# Building a Binder for an Arginine-Rich Face, Step by Step

The target is the bacterioopsin transcriptional activator GAF and HTH associated domain-containing protein from Halobacteria, perhaps one domain of it.

Target sequence: MSRIESRSPASVEGRFTEWFRNRPTSLEFWEVLVGDDRLACCFAGESFSSALLRADMGESTRRALENCSTIEAAVGLDERNFAVPLSSVRTLRLREGTRTRRARLTLAWDDDEGGTSWTLSNTNRGDEQADLVAALGERDALTGAEVGIESPRLAFL

Starting binder sequence: NSERERRIRRIARILILEFPGGEKMLREGVKRMSEEEIYEYAEEIAEEYGLDLDEVLEAVELFRRSR

Structure prediction before any mutation:
Amino acid sequence: MSRIESRSPASVEGRFTEWFRNRPTSLEFWEVLVGDDRLACCFAGESFSSALLRADMGESTRRALENCSTIEAAVGLDERNFAVPLSSVRTLRLREGTRTRRARLTLAWDDDEGGTSWTLSNTNRGDEQADLVAALGERDALTGAEVGIESPRLAFL
Amino acid sequence: NSERERRIRRIARILILEFPGGEKMLREGVKRMSEEEIYEYAEEIAEEYGLDLDEVLEAVELFRRSR
């Protein structure tokens, strides 16, 4: 390759960390890594709803992902992990948290079955991840997608 | 009627999960809200989770009651 040094394909360039999906009978914990042309949705555990407050939920996965330098490595950590091409993303929206509502991440993408839409809440504070959303809004692959930061409706609470 | 009670308990769980600081902060927070703020809070949650607004309001009331 005449490009100077080959970069590992899809190097990890950012991470949406400490998110969970609230399912009817469980909580699914996810880490979403950002590469140059795709995301890695990485499963970080599942708990029954009554056990949300375990301090160590997702911690081992987060540590393992810190050692992944590529999207491929991250996807390979667990059979439930998968990649999402940035070109297939239709929505990547962060609503900032308030005193009464957790930060929310909406991630929607096209797939072979039509489309998938995830709504995730942050287990802690997701506000610092707004810079990552802003950076993603500059990506050519996301030109056709709704990417941005949403102001909370009830900020005065 | 027991089905409705189960739905309201599920909503109460959602309220606790989604409120920063958990159940203690939820109780303190909703007690400080005006009736209008409670309605807006419940409406936002009902929209996000596809829930019946009246049932969300009932769940919020469980946390506003002193005890």
């Amino acid at each position: 390759m005449s490009r100077i040094e080959s970069r590992s394909p899809a190097s990890v360039e950012g991470r949406f960390t400490e998110w969970f999906r609230n399912r009817p009978t469980s909580l699914e914990f996810w880490e979403v890594l950002v590469g140059d042309d795709r995301l890695a949705c990485c499963f970080a555990g599942e708990s029954f709803s009554s056990a949300l407050l375990r301090a160590d939920m997702g911690e081992s996965t987060r540590r393992a992902l810190e050692n992944c330098s590529t999207i491929e490595a991250a996807v390979g950590l667990d059979e439930r992990n998968f990649a999402v091409p940035l070109s297939s993303v239709r929505t990547l929206r962060l609503r900032e948290g308030t005193r009464t509502r957790r930060a929310r991440l909406t991630l929607a993408w096209d797939d072979d079955e039509g489309g998938t839409s995830w709504t995730l809440s942050n287990t802690n504070r997701g506000d610092e991840q707004a810079d990552l959303v802003a950076a993603l809004g500059e990506r050519d692959a996301l030109t056709g997608a709704e990417v941005g930061i949403e102001s909370p409706r009830l900020a005065f609470l | 009627n027991s089905e409705r009670e189960r739905r309201i308990r599920r909503i109460a769980r959602i309220l606790i999960l989604e409120f920063p600081g958990g159940e203690k902060m939820l109780r303190e927070g909703v007690k400080r809200m005006s009736e209008e703020e409670i309605y807006e809070y419940a409406e936002e949650i009902a929209e996000e989770y596809g829930l019946d607004l009246d049932e969300v309001l009932e769940a919020v009331e469980l946390f506003r009651r002193s005890r």

Every structure and every effect described here comes from a computer model; none has been tested at the bench.

## The end of helix 1

Problem: The starting design is the first parent sequence. Is predicted binding worse or better with Glu18 to Asp at the end of helix 1, Phe19 to Glu in the loop after it, and Arg32 to Ala in helix 2?

Solution: Much worse, so the parent sequence stays. In it, Glu18 hydrogen-bonds to the target's Arg102 and Ser121, Phe19 rests against the target's Thr100, and Arg32 sits near the like-charged Arg99 of the target. The model finds no reliable arrangement for the variant, so contacts cannot say which edit does the harm.

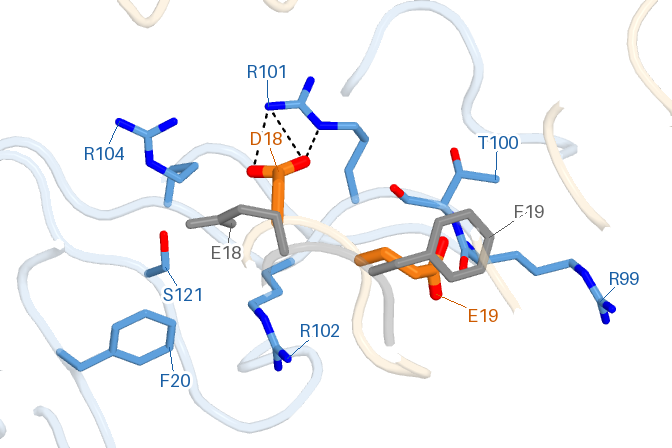
Binder edits Glu18 to Asp and Phe19 to Glu, old side chains gray and new ones orange, with the target's Thr100, Arg101, Arg102 and Ser121 among the residues in blue. In every panel, a dashed line is a polar contact in that particular model; the discussion ignores those that don't recur across predictions.

Problem: Is the variant with only Glu18 to Asp predicted to bind worse than the parent sequence?

Solution: No, it is predicted to bind better, and Asp18 is carried forward. The backbone pairing with the target's Arg102 survives. The hydrogen bond to Ser121 goes, but Asp18 gains a salt bridge with the target's Arg101. That added charge pairing probably helps. The previous step's loss therefore points towards Glu19, Ala32 or the combination.

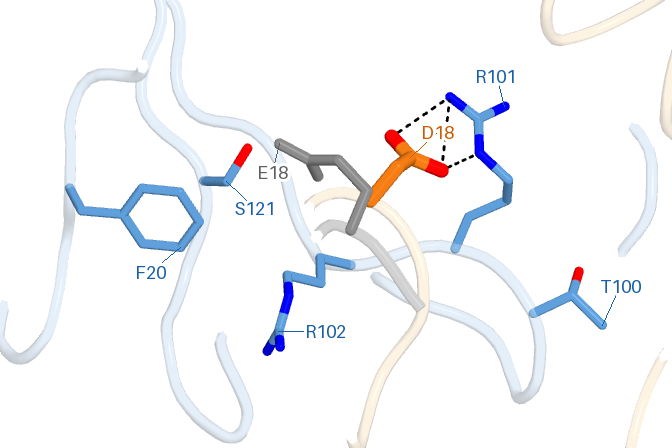
Binder edit Glu18 to Asp, beside the target's Arg101, Arg102 and Ser121.

## The face of helix 3

Problem: How would you characterise the predicted impact of Glu40 to Leu, Glu47 to Arg and Glu48 to Leu, all on helix 3, on the bound state?

Solution: The bound state is predicted to be destabilised, and the parent sequence stays. Leu40 settles against the target's Leu154, but Arg47 replaces a salt bridge to the target's Arg153 with a like charge. Leu48 gives up salt bridges to Arg95, Arg101 and Arg104. Losing acids opposite arginines is a likely cause, though the three edits are not separated.

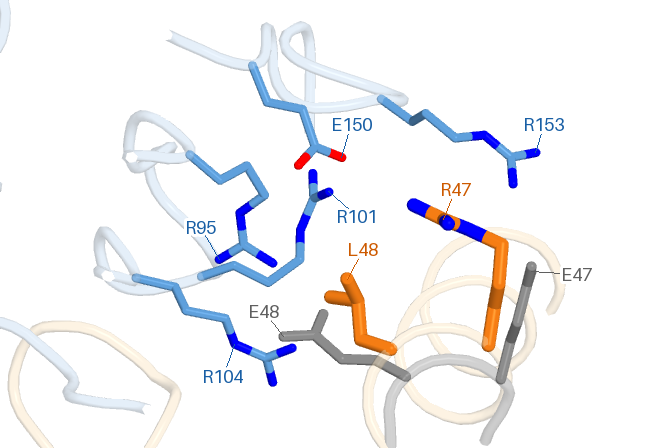
Binder edits Glu48 to Leu and Glu47 to Arg, near the target's Arg95, Arg101, Arg104 and Arg153.

Problem: How would Glu40 to Tyr, alone on helix 3, change the binder's predicted engagement with the target?

Solution: It leaves predicted engagement unchanged, and the edit is not kept. Glu40 only grazes the target's Leu154 and Phe156; Tyr40 only grazes Leu154 and Leu157. With so little contact either way, the side chain may simply matter little here.

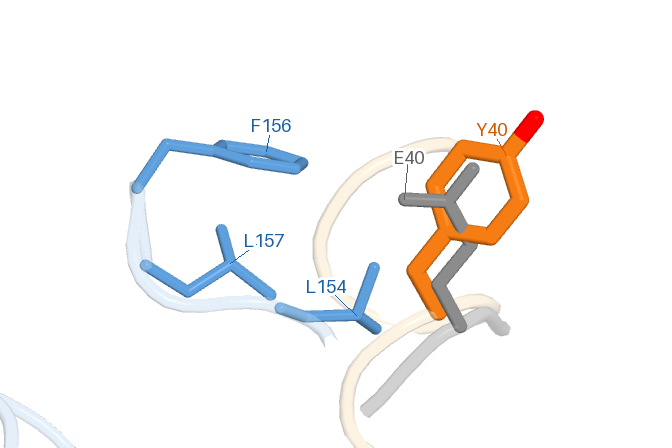
Binder edit Glu40 to Tyr, near the target's Leu154, Phe156 and Leu157.

## Helix 1 and helix 3 side by side

Problem: Is predicted binding worse or better with Leu17 to Phe, near the end of helix 1?

Solution: Worse, so Leu17 stays. Both side chains lie against the target's Leu27 and Leu53, and both residues keep a backbone hydrogen bond to Arg102. These contacts do not explain the loss. The bulkier ring may fit less comfortably, and nearby Arg13 of the binder loses its contact with the target's Ser50.

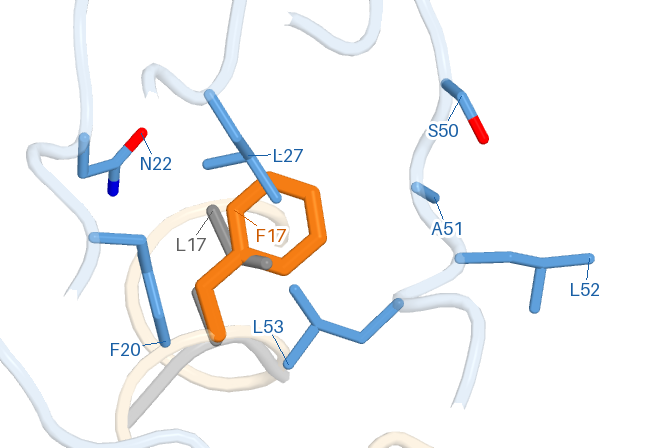
Binder edit Leu17 to Phe, near the target's Leu27, Ala51 and Leu53.

Problem: Is the variant with Arg9 to Met on helix 1, plus Glu44 to Asp and Glu48 to Asp on helix 3, predicted to bind worse than the parent sequence?

Solution: No, it is predicted to bind better, and all three edits join Asp18 in the parent sequence. Residue 9 has no steady target contact before or after. Asp44 keeps the salt bridge to the target's Arg101 and adds one to Arg153. Asp48 keeps its salt bridges to Arg95, Arg101 and Arg104 and also adds Arg153. The extra charge pairing plausibly contributes, but the gain cannot be divided among the edits.

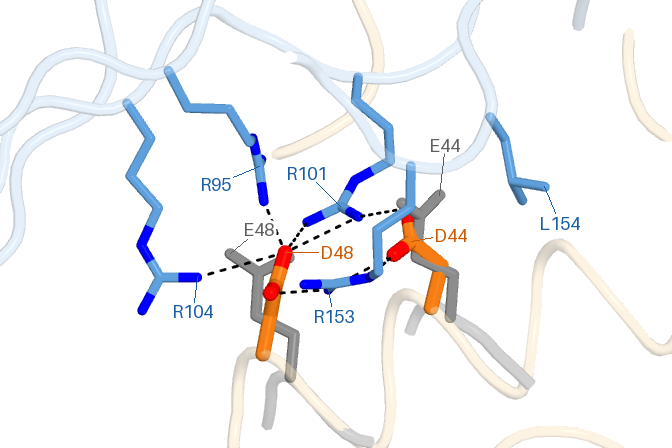
Binder edits Glu48 to Asp and Glu44 to Asp, near the target's Arg95, Arg101, Arg104 and Arg153.

Problem: How would you characterise the predicted impact of Glu37 to Lys, Glu40 to Tyr and Tyr41 to Glu, all on helix 3, on the bound state?

Solution: The bound state is predicted to be strongly destabilised; the parent sequence stays. Lys37 loses contact with the target's Leu157, and Tyr40 only grazes Leu154. Glu41 hydrogen-bonds to Thr100 but no longer rests against Arg101. Losing the aromatic ring at 41 may hurt, but Lys37 could also be responsible.

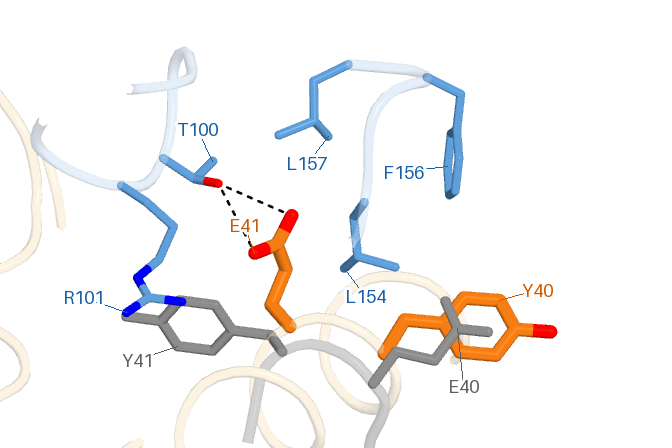
Binder edits Tyr41 to Glu and Glu40 to Tyr, near the target's Thr100, Arg101, Leu154 and Leu157.

Problem: How would Asp18 to Asn, at the end of helix 1, change the binder's predicted engagement with the target?

Solution: It weakens predicted engagement, so Asp18 stays. Asn18 keeps the backbone pairing with the target's Arg102 but loses the salt bridge to Arg101. The side chains are similar in size, so the missing negative charge is the likeliest reason.

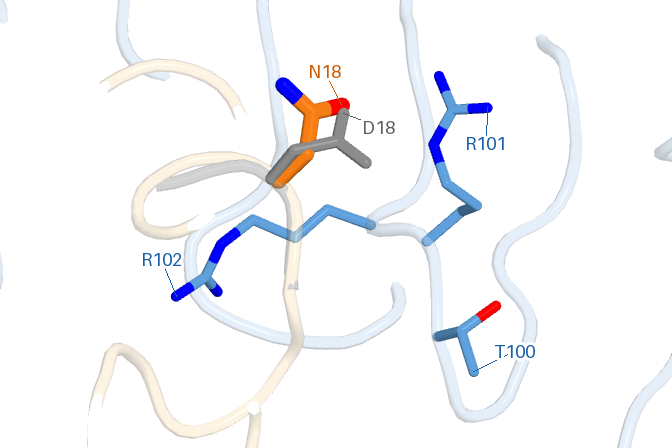
Binder edit Asp18 to Asn, near the target's Thr100, Arg101 and Arg102.

Problem: Is predicted binding worse or better with Glu40 to Tyr on helix 3, now in the updated parent sequence?

Solution: Neither; it is predicted to be unchanged, and Glu40 stays. Both side chains rest against the target's Leu154, and that similar contact fits the similar result.

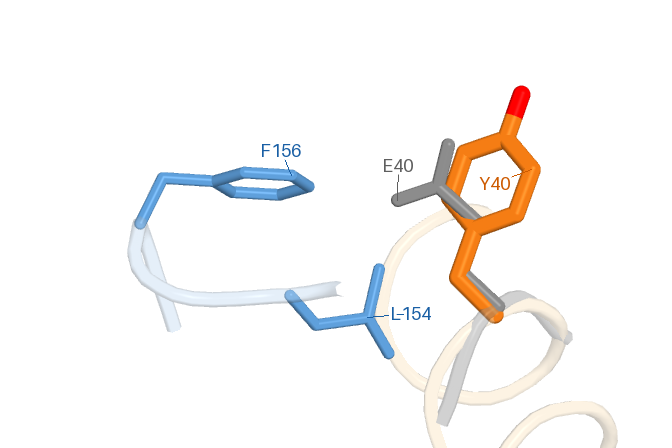
Binder edit Glu40 to Tyr, near the target's Leu154 and Phe156.

Problem: Is the variant with Ile16 to Phe on helix 1, Gly21 to Ala in the following loop and Glu47 to Met on helix 3 predicted to bind worse than the parent sequence?

Solution: Yes, much worse, and none of the edits is kept. Phe16 gains contact with the target's Ala51, while Ala21 grazes Arg102 just as Gly21 does. Met47 loses the salt bridge to Arg153, and the binder's Asp44 and Asp48 lose theirs to the same residue. The uncharged Met47 may contribute, but the edits are not separated.

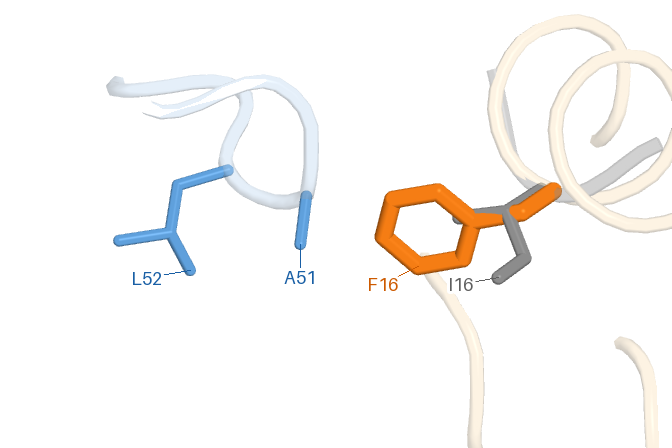
Binder edit Ile16 to Phe, near the target's Ala51 and Leu52.

## The loop after helix 1 and its neighbours

Problem: How would you characterise the predicted impact of Pro20 to Ala, in the loop after helix 1, on the bound state?

Solution: The bound state is predicted to be destabilised, so Pro20 stays. Pro20 lies across the target's Arg99, Thr100, Arg101 and Arg102; Ala20 touches only Thr100, with a new backbone hydrogen bond there. The smaller side chain probably covers too little surface, and new contacts from Asp18 and Tyr49 to the target's Arg104 do not make up for it.

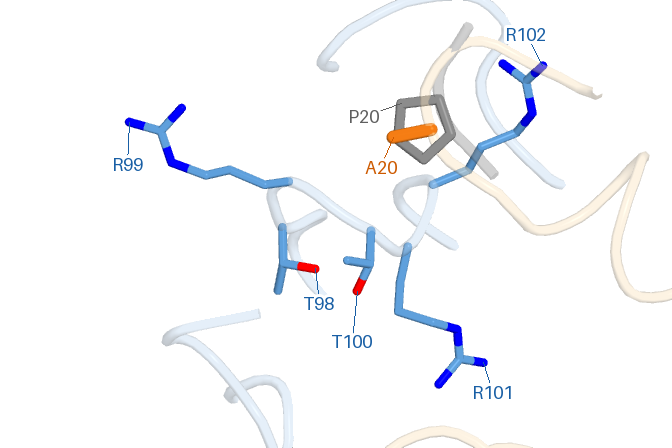
Binder edit Pro20 to Ala, near the target's Arg99, Thr100, Arg101 and Arg102.

Problem: How would Asp18 to Leu, at the end of helix 1, change the binder's predicted engagement with the target?

Solution: It greatly weakens predicted engagement; Asp18 stays. The backbone pairing with the target's Arg102 persists, but the salt bridge to Arg101 is gone. The binder's Arg13 also loses hydrogen bonds to Asn22 and the backbone of Arg23. A nonpolar side chain cannot answer the charge of Arg101, which likely matters.

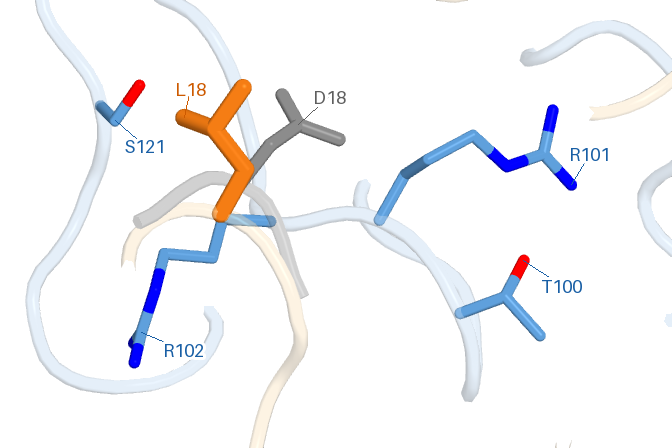
Binder edit Asp18 to Leu, near the target's Thr100, Arg101, Arg102 and Ser121.

Problem: Is predicted binding worse or better with Leu17 to Asn and Asp18 to Tyr on helix 1, plus Glu37 to Ala on helix 3?

Solution: Much worse, so the parent sequence stays. There, Leu17 nestles against the target's Leu27 and Leu53, Asp18 pairs with Arg101, and Glu37 touches Leu157. The variant has no dependable modelled arrangement. Polar Asn17 may suit the leucines poorly, but the contacts cannot isolate a cause.

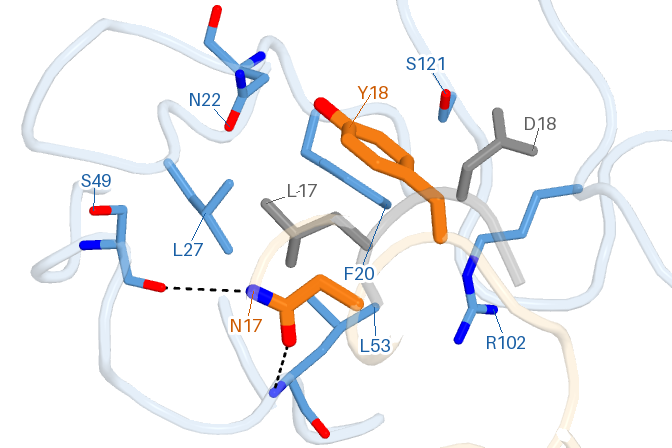
Binder edits Leu17 to Asn and Asp18 to Tyr, near the target's Asn22, Leu27, Leu53 and Arg102.

Problem: Is the variant with Ile16 to Val on helix 1, plus Tyr41 to Phe and Asp48 to Ser on helix 3, predicted to bind worse than the parent sequence?

Solution: Yes, much worse, and the parent sequence stays. The whole modelled pose shifts. Ser48 still hydrogen-bonds to the target's Arg104 but loses all four salt bridges to arginines. Phe41 keeps Arg101 but not Thr100, and Val16 loses a light touch on Ala51. The missing charge at 48 is a plausible cause, not an isolated one.

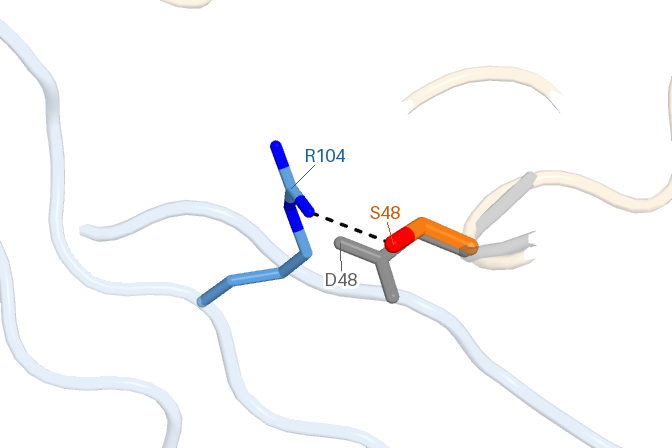
Binder edit Asp48 to Ser, with the old binder laid onto the new pose, near the target's Arg104.

Problem: How would you characterise the predicted impact of Gly21 to Trp in the loop, with Asp44 to His and Glu47 to Gln on helix 3, on the bound state?

Solution: The bound state is predicted to be strongly destabilised; no edit is kept. Trp21 gains a hydrogen bond to the backbone of the target's Arg99. His44 loses salt bridges to Arg101 and Arg153, and Gln47 has only a hydrogen bond where Glu47 has a salt bridge to Arg153. Fewer acids facing arginines may explain the loss, though Trp21 is not ruled out.

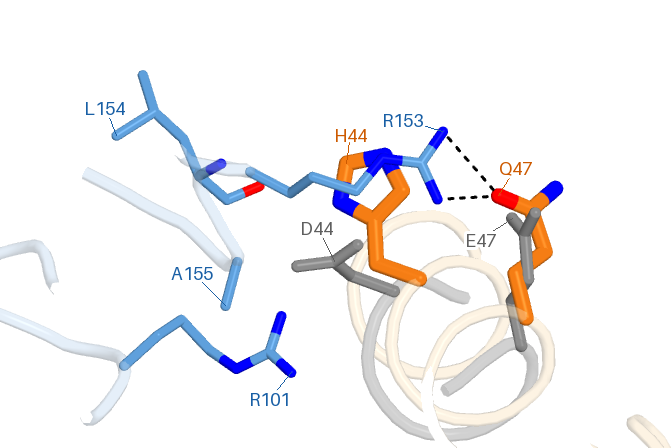
Binder edits Asp44 to His and Glu47 to Gln, near the target's Arg101, Arg153 and Leu154.

Problem: How would Gly21 to Gln, alone in the loop, change the binder's predicted engagement with the target?

Solution: It leaves predicted engagement unchanged, and Gly21 stays. Both residues merely graze the target's Arg102, so this side chain probably has little to gain or lose.

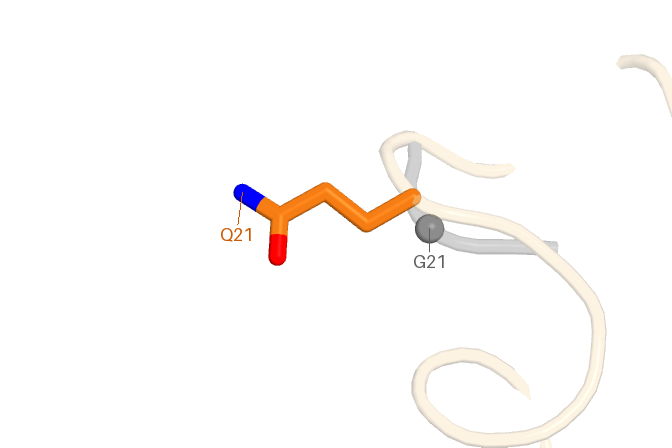
Binder edit Gly21 to Gln, with no target residue close enough to be drawn.

Problem: Is predicted binding worse or better with Arg13 to Ile on helix 1, plus Phe19 to Asp and Pro20 to Gln in the loop?

Solution: Much worse, so the parent sequence stays. Ile13 loses hydrogen bonds to the target's Asn22 and the backbone of Arg23. Asp19 still touches Thr100. Gln20 hydrogen-bonds to the backbone of Thr98 and Arg101, but of Pro20's broad contact keeps only Arg102. Nonpolar Ile13 cannot replace Arg13's hydrogen bonds, one possible reason among three edits.

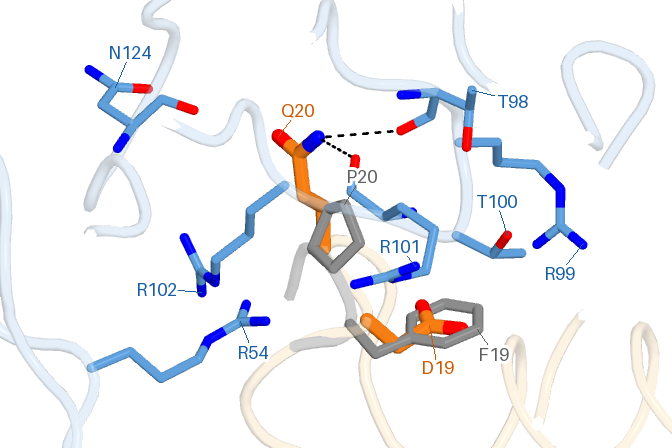
Binder edits Pro20 to Gln and Phe19 to Asp, near the target's Thr98, Arg99, Thr100, Arg101 and Arg102.

## The charged row of helix 3

Problem: Is the variant with Asp18 to Glu on helix 1, plus Glu47 to Tyr and Asp48 to Arg on helix 3, predicted to bind worse than the parent sequence?

Solution: Yes, much worse, and the parent sequence stays. In it, all three residues form salt bridges with target arginines. The model gives no trustworthy arrangement for the variant, so its contacts cannot be read. Arg48 would bring positive charge to an already positive surface, and repulsion is a reasonable suspicion.

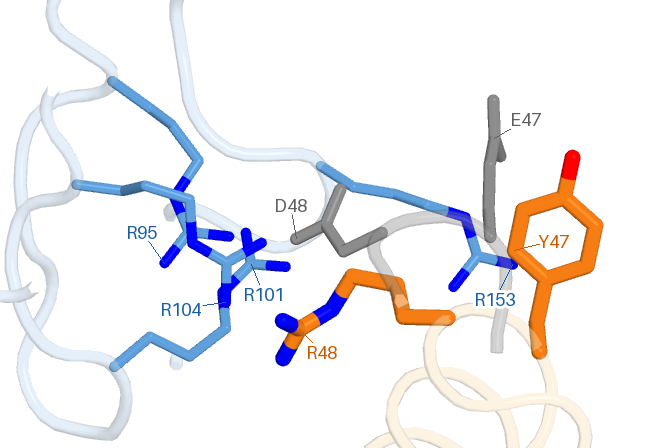
Binder edits Asp48 to Arg and Glu47 to Tyr, near the target's Arg95, Arg101, Arg104 and Arg153.

Problem: How would you characterise the predicted impact of Ile14 to Val on helix 1, with Tyr41 to Glu and Asp44 to Phe on helix 3, on the bound state?

Solution: The bound state is predicted to be strongly destabilised, and the parent sequence stays. There, Ile14 grazes the target's Asn22, Tyr41 rests against Thr100 and Arg101, and Asp44 bridges to Arg101 and Arg153. No reliable arrangement emerges for the variant. Phe44 lacks the charge to pair with those arginines, but the cause remains unresolved.

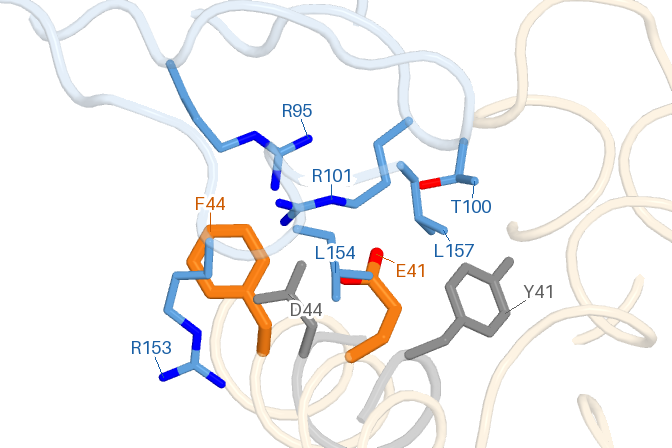
Binder edits Asp44 to Phe and Tyr41 to Glu, near the target's Thr100, Arg101, Arg153 and Leu154.

## The complete binder

The overall best is the parent sequence carrying Arg9 to Met, Glu18 to Asp, Glu44 to Asp and Glu48 to Asp. It is predicted to bind better than the starting design.

Final binder sequence: NSERERRIMRIARILILDFPGGEKMLREGVKRMSEEEIYEYAEDIAEDYGLDLDEVLEAVELFRRSR

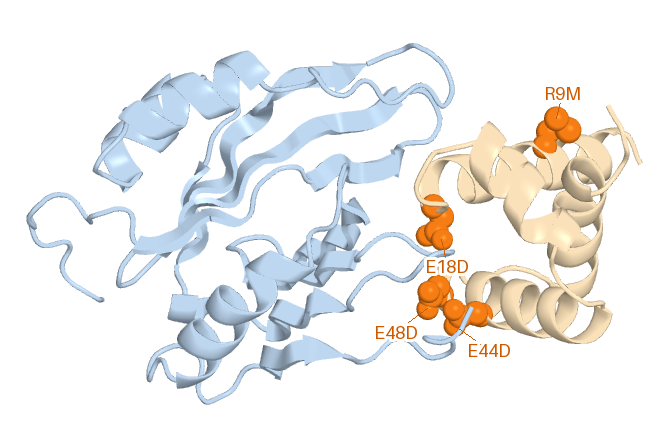
The whole final complex, target pale blue and binder pale orange, with the side chains that differ from the start as orange spheres.

## What this target wants from a binder

The predictions favor negative charge facing the target's Arg95, Arg101, Arg104 and Arg153. Position 18 gives the clearest evidence: tested alone, Asp is favored over Glu, Asn and Leu. Asp at 44 and 48 is favored as part of a joint edit, and Glu at 47 looks useful, though it is never tested alone. Neutral or positive replacements at these three positions appear only in losing combinations, so avoid them, but hold that advice with some doubt.

Beside the charges, the predictions favor Leu17 against the target's Leu27 and Leu53; Phe there is worse on its own. They favor Pro20 over Ala across residues 99 to 102. Keeping Arg13 for its hydrogen bonds, and Tyr41 and Phe19 for their contact with Thr100, is sensible but less certain, because their replacements are tested only alongside other edits.

Positions 40 and 21 look tolerant: Glu40 to Tyr and Gly21 to Gln each change little alone. Effort is better spent on keeping the acids opposite the arginines.